# Mutating a minibinder against mycothiol acetyltransferase

The target was mycothiol acetyltransferase from Planctomycetes bacterium Pla163.

Target sequence: MIRRLVPSDAEAFATLRSASLADVPDAFAASPATDRFTNTDAVRELLDPAAPAPVLGAFRGDELVGAAGLFVPHHAKMEHKAVVWGTYVMPAARGSGLGEALMRALVDAARAMPGIDWVALDVSVTAAAAHRLYERIGFSSWGLEPDGLRVAGRSIDVHHMGLRL

Starting binder: MTKEEREREIRELEALVDDLEEELMRRAREAGHGNPYFDTEGLPPELIDRYWDARIYLWKLRAAQ

The two are predicted to dock like this:
């Protein structure tokens, strides 16, 4: 099941976020030790119903096993754009089509947001399966950023992808 | 809070969030990030906390209109 997360999901999301940063450090420029959204109270505020863009969760029964969010930058000239963030599916849930279902639901959520015409995401070159998934959904790479991330001294290139709604 | 007070506070928060986003984007480029809102390694924790406190309060003020 895929649904919008609410403040009562905050602990589950913070746990999933912490697990994601430990599992795939090459996919995120965030640290499990210092990331704001590994803190339940901060997540509860992020999930406030007043937020203009959702965080979606993928559930197996009552267990949160994946998540992905949308965010709209504040700048008035950029309010037509939604940015994908925090995409993760736990290893035990991978290979079942859940990542694709989650991302298609996120794109559908973006289509339902007034004034949003473009969805953007970044994906590390080390995440080839994710890149192929985003292409199947309709995202196109418009740039490859050399040295987009430094993780443990390693340079990792990053694809910049977009989907016009 | 009066309607006029809320509108004034919204304008003040919009300006603050603008300034904080510009600083976040600048520091993210220096640190090699593409997403300064959630992928914040190497960014000052105080700046990130100020940004999110302001942004969330702005969401709530706008929703109350």

All structures and binding outcomes here are predictions, with no measurements behind them.

## Trial 1: E21→W + F38→Y

Binder E21 hydrogen-bonded to the target's H74 backbone, while binder loop residue F38 lay against target F37, F71 and W85. With these mutations, the binder was predicted to bind less readily. W21 traded its hydrogen bond for contact with target F71, which Y38 no longer reached. Binder E14 also left target H74, so poorer anchoring there may have mattered.

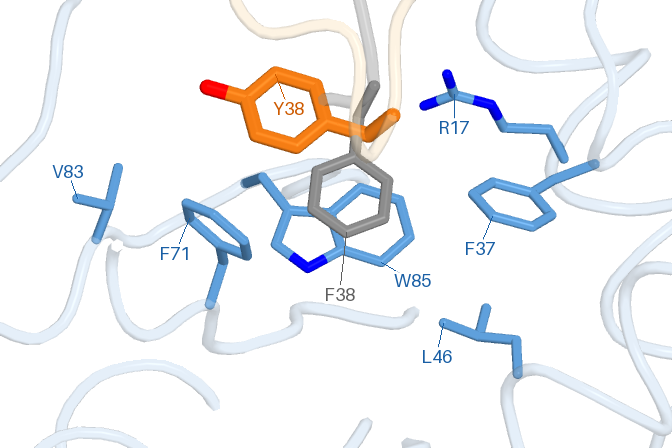
F38→Y near target F37, F71 and W85, with the old side chain gray, the new one orange and target residues blue. Dashes in these pictures mark polar contacts in a single prediction; a bond that most other predictions lack is treated as absent in the text.

## Trial 2: E22→L + G32→N + F38→Y + W52→Q

Binder E22 and G32 only grazed the target, whereas F38 and W52 both covered target F37 and F71. These mutations sharply lowered predicted affinity. No reliable pose emerged; losing tryptophan's broad ring was a plausible cause.

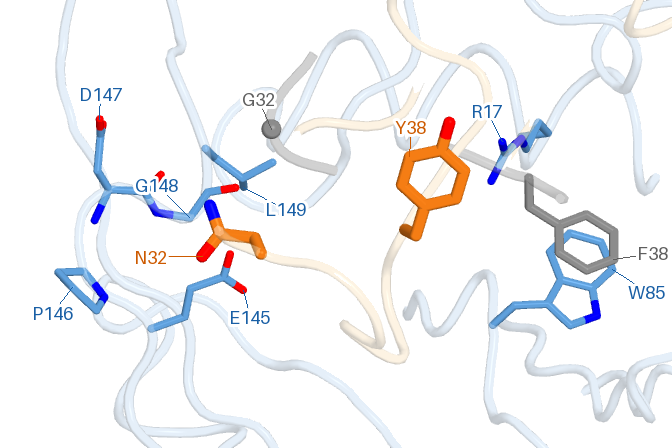
F38→Y and G32→N, overlaid on the earlier pose near target W85 and G148.

## Trial 3: T40→E + D53→W + R55→L + I56→R

Binder T40 and R55 hydrogen-bonded to the target backbone at A29 and V72, D53 paired with target R36, and I56 touched target E45. The modelled variant held on more loosely than the parent sequence. R56 gained a salt bridge to target E45, but both hydrogen bonds and the D53 pairing vanished, probably outweighing it.

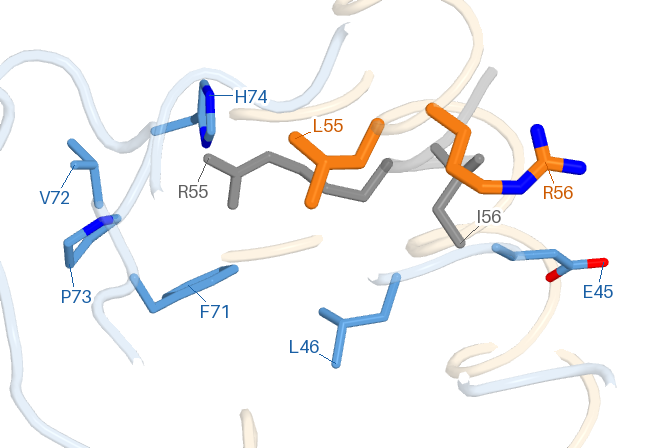
R55→L and I56→R near target E45, F71 and V72.

## Trial 4: E41→K + D49→F + D53→L + I56→N

Binder D49 and D53 formed salt bridges with target R36, while E41 and I56 met target A29 and E45. Predicted affinity trailed far behind that of the parent sequence. The variant could not be placed reliably, perhaps because it lost both acidic partners for that arginine.

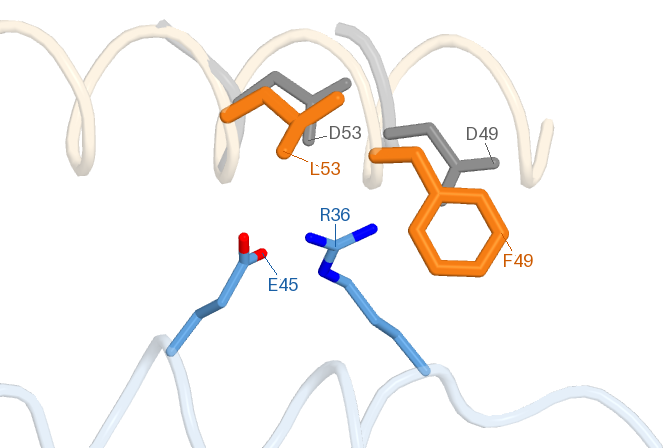
D49→F and D53→L, overlaid on the earlier pose near target R36 and E45.

## Trial 5: Y37→F + F38→Y

Both binder rings touched target F71. Of the two designs, the better predicted binder was the parent sequence. The variant's pose was uncertain, leaving no contacts to explain the cost of moving one hydroxyl.

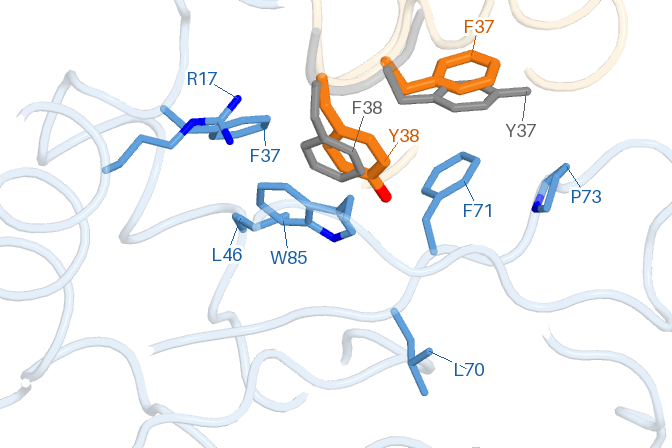
Y37→F and F38→Y near target F37, F71 and W85.

## Trial 6: E21→W + D39→N + E41→K + K60→R

Binder E21 met target H74 and H75, D39 and E41 met target A29, and K60 paired with target D48. The variant was a stronger predicted hit and became the parent sequence.

The pose shifted. W21 lay against target H74 and hydrogen-bonded to H75, while R60 kept the salt bridge and added target A50. Binder N39 and K41 now met target T34, and the loop formed backbone hydrogen bonds with target T34 and R36. This new anchoring may have helped, though no mutation was isolated.

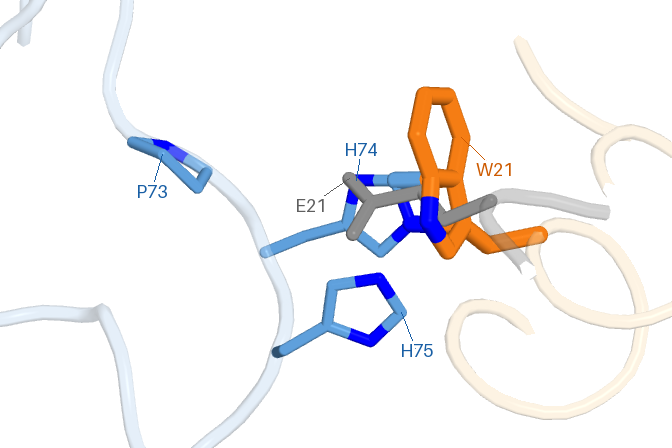
E21→W beside target P73, H74 and H75.

## Trial 7: F38→S + T40→P + W52→Y + W59→R

Binder F38 and W52 covered target F37, W59 lay against target A50, A51 and P52, and T40 bonded to the target's T34 backbone. The mutated binder was predicted to bind far less readily. It had no dependable pose, plausibly because it lost aromatic surface and proline cannot donate a backbone hydrogen bond.

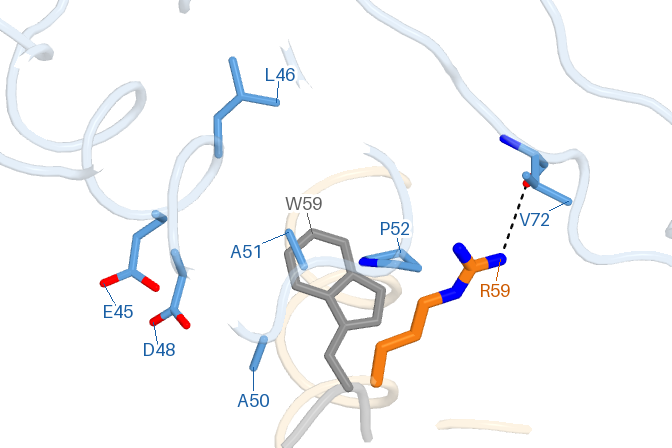
W59→R near target D48, A50, A51 and P52.

## Trial 8: I56→F + R60→L

On the binder's second helix, I56 touched target E45 and R60 paired with target D48. These mutations greatly lowered computed affinity. Placement was uncertain, but leucine cannot form a salt bridge, and phenylalanine may have crowded the interface.

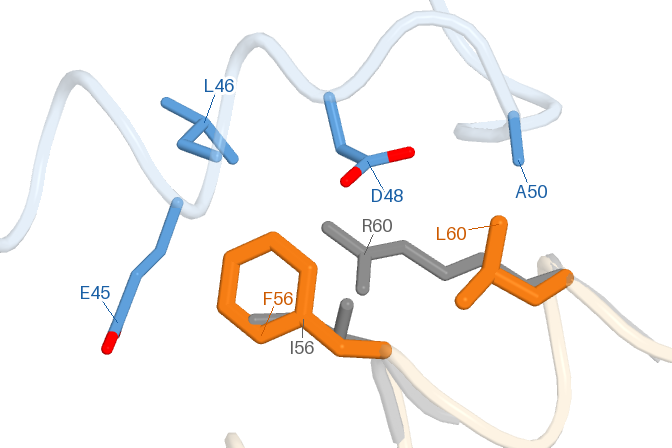
I56→F and R60→L, overlaid on the earlier pose near target E45 and D48.

## Trial 9: N39→T + Y51→S

Binder N39 and Y51 hydrogen-bonded to target T34 and H74, respectively. Afterwards, the modelled binder held on more loosely than the parent sequence. Both bonds disappeared, probably because the shorter side chains could not reach their partners.

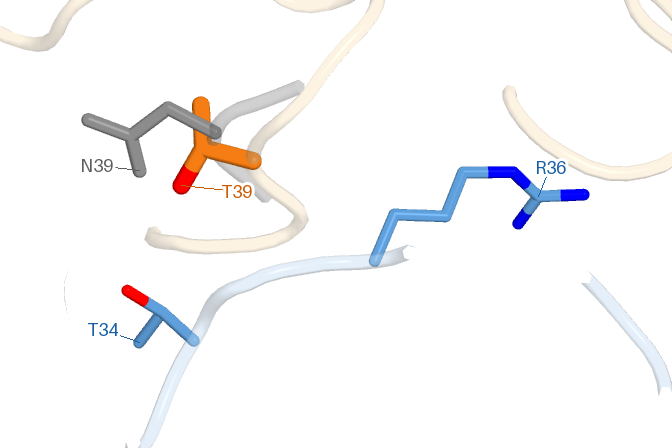
N39→T near target T34 and R36.

## Trial 10: Y51→Q + R55→A

Binder Y51 and R55 both hydrogen-bonded to target H74. Expected affinity fell far short of the parent sequence's. No trustworthy pose remained; removing two partners of that histidine together, including a ring resting against it, may have been too much.

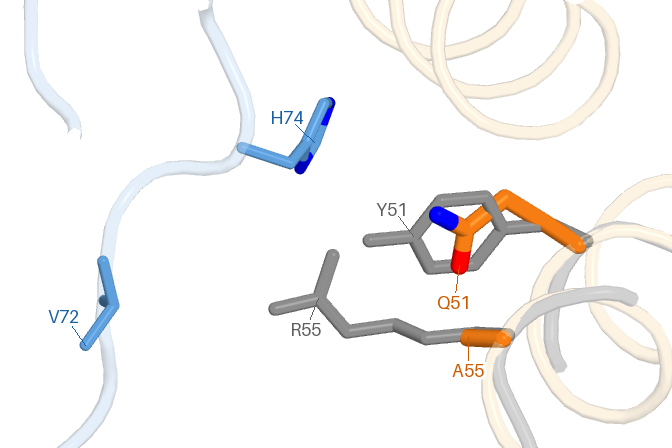
Y51→Q and R55→A, overlaid on the earlier pose near target V72 and H74.

## Trial 11: F38→Y + R60→E

Binder F38 sat in the target's aromatic patch, and R60 paired with target D48. The better predicted binder was the parent sequence, by a wide margin. The pose was unresolved, but repulsion between binder E60 and target D48 was a likely contributor.

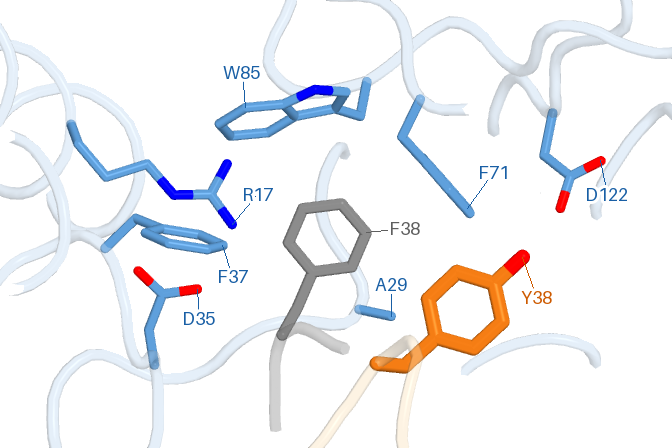
F38→Y, overlaid on the earlier pose near target F37, F71 and W85.

## Trial 12: Y37→L + W52→Q + I56→Y + R60→H

Binder Y37 and W52 shared target F37, while I56 and R60 met target E45 and D48. This variant was a much weaker predicted hit than the parent sequence. It lacked a convincing pose, possibly because two packing rings were gone and mostly neutral histidine replaces arginine poorly.

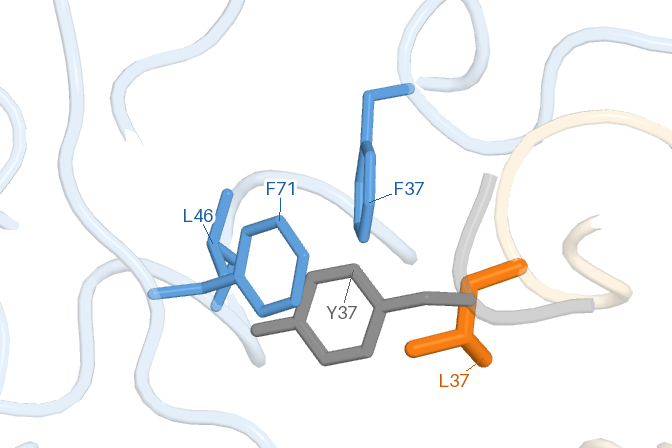
Y37→L, overlaid on the earlier pose near target F37, L46 and F71.

## Trial 13: F38→Y + R55→L

Binder F38 touched target F37, F71 and W85, and R55 hydrogen-bonded to target H74. The binder was now predicted to bind more readily, and both mutations were kept.

Y38 exchanged target F71 for A30, while L55 only brushed target H74. Binder W21 gained target F71, and binder Y37 gained target L46 and W85. Broader hydrophobic packing probably outweighed the lost bond. Since F38→Y had also appeared in four losing variants, its value may have depended on the accompanying residues.

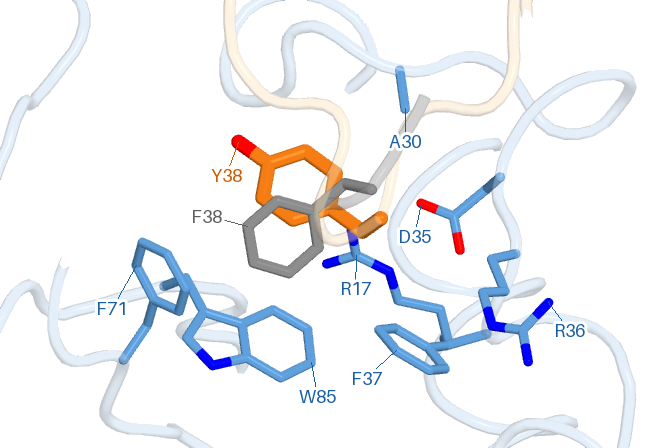
F38→Y near target A30, R36, F37 and W85.

## Trial 14: Y37→I + A63→R

Binder Y37 spanned target F37, L46, F71 and W85, and A63 touched target A50. The pair lowered predicted affinity steeply. I37 retained only target F71, and binder Y51 lost target H74. A new hydrogen bond from R63 to the target's P49 backbone apparently could not compensate.

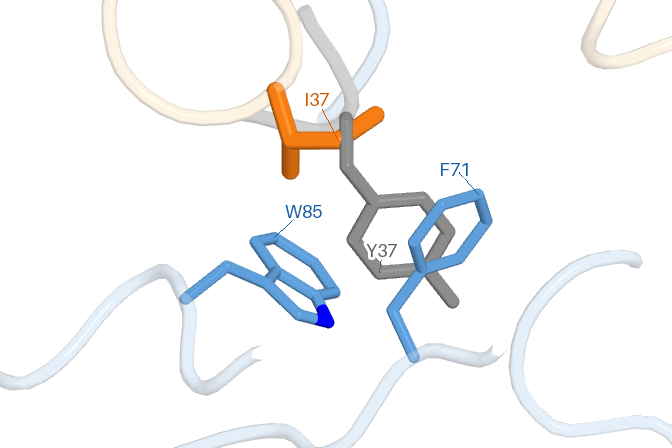
Y37→I near target F71 and W85, with the old binder overlaid on the new pose.

## Trial 15: Y37→F + Y57→R

Binder Y37 occupied that same hydrophobic patch, while Y57 made no lasting target contact. The modelled variant held on more tightly than the parent sequence and replaced it. Binder F37 kept the tyrosine's partners, and R57 stayed unengaged. Dropping a hydroxyl may have made burial easier, but the contacts did not explain the gain or separate the mutations.

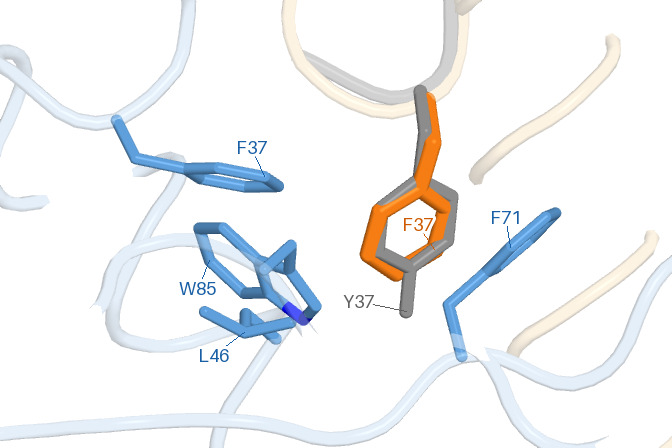
Y37→F among target F37, L46, F71 and W85.

## Trial 16: D18→N + E22→P + F37→M + Y38→L

Binder D18 and E22 made little or no target contact, whereas binder F37 and Y38 covered the hydrophobic patch. Computed affinity trailed that of the parent sequence. M37 lost target L46 and L38 lost target A30, suggesting that aliphatic chains only partly replaced the rings. Proline may also have strained the first helix.

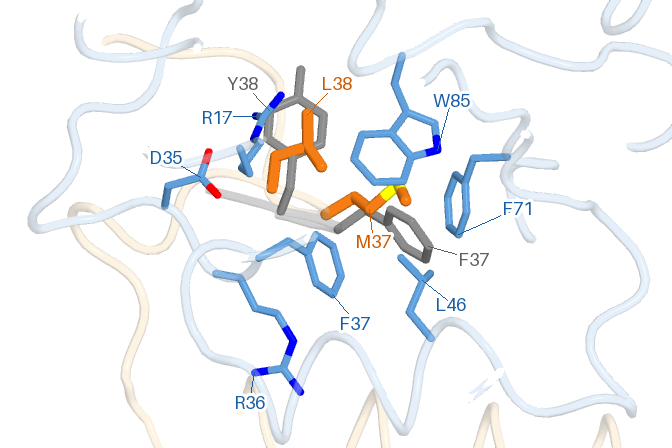
F37→M and Y38→L near target F37, L46, F71 and W85.

## Trial 17: W21→Q + E22→S + F37→R + N39→L

Binder W21 and F37 shared target F71, N39 hydrogen-bonded to target T34, and E22 had no steady partner. The parent sequence was by far the better predicted binder. No clear pose emerged, perhaps because arginine brought charge into the hydrophobic patch and leucine could not keep the hydrogen bond.

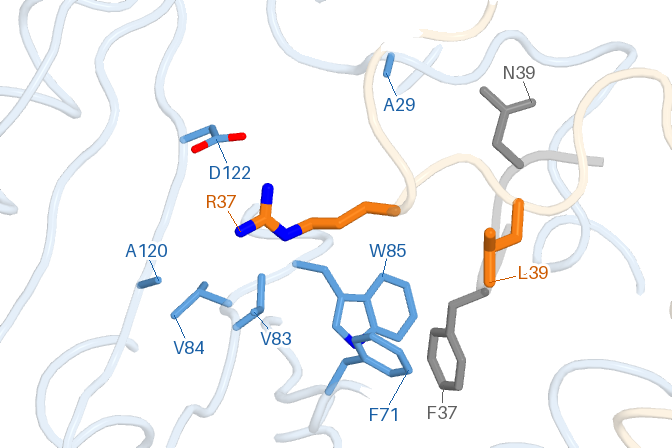
F37→R and N39→L, overlaid on the earlier pose near target A29, F71 and W85.

## Trial 18: V17→A + W59→R

Binder V17 touched target H74, and W59 covered target D48, A50, A51 and P52. The variant was a far weaker predicted hit than the parent sequence. Its placement was unreliable. As in trial 7, arginine may have suited that alanine and proline surface poorly, though it was never tested alone.

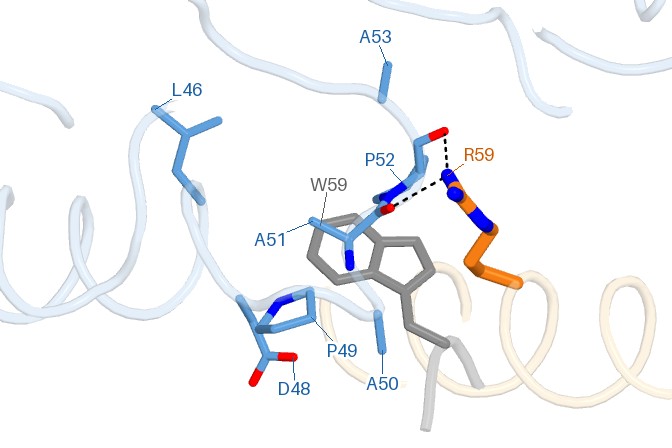
W59→R near target D48, A50, A51 and P52.

## What the predictions favor

The best design came from trial 15 and was predicted to bind far better than the start. It carried E21→W + Y37→F + F38→Y + D39→N + E41→K + R55→L + Y57→R + K60→R.

Final binder: MTKEEREREIRELEALVDDLWEELMRRAREAGHGNPFYNTKGLPPELIDRYWDALIRLWRLRAAQ

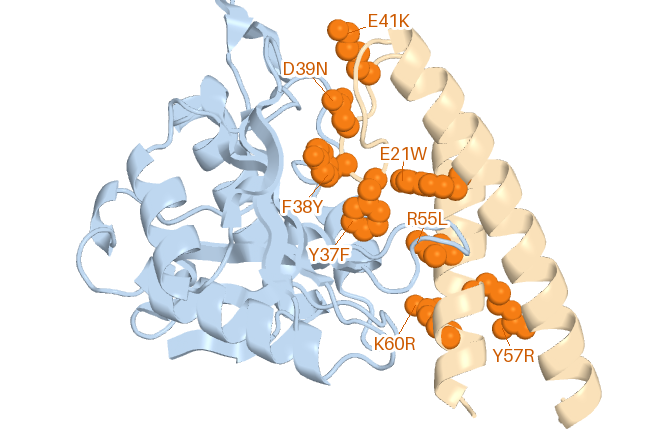
The final complex, with the target pale blue, the binder pale orange and side chains that differ from the start as orange spheres.

Because mutations always came in groups, preferences at single positions are inferences. The predictions favored aromatic rings at binder positions 37, 38 and 52, covering the target's F37, L46, F71 and W85 patch. Around that core, they favored binder W21 and Y51 against target H74, N39 and the T40 backbone hydrogen-bonded to target T34, W59 over target A50 to P52, and a positive residue at 60 facing target D48.

They disfavored shrinking those aromatics or making them polar or charged, removing the positive charge at 60, and putting proline in the binding loop or first helix. Every variant that replaced binder I56 also fared worse.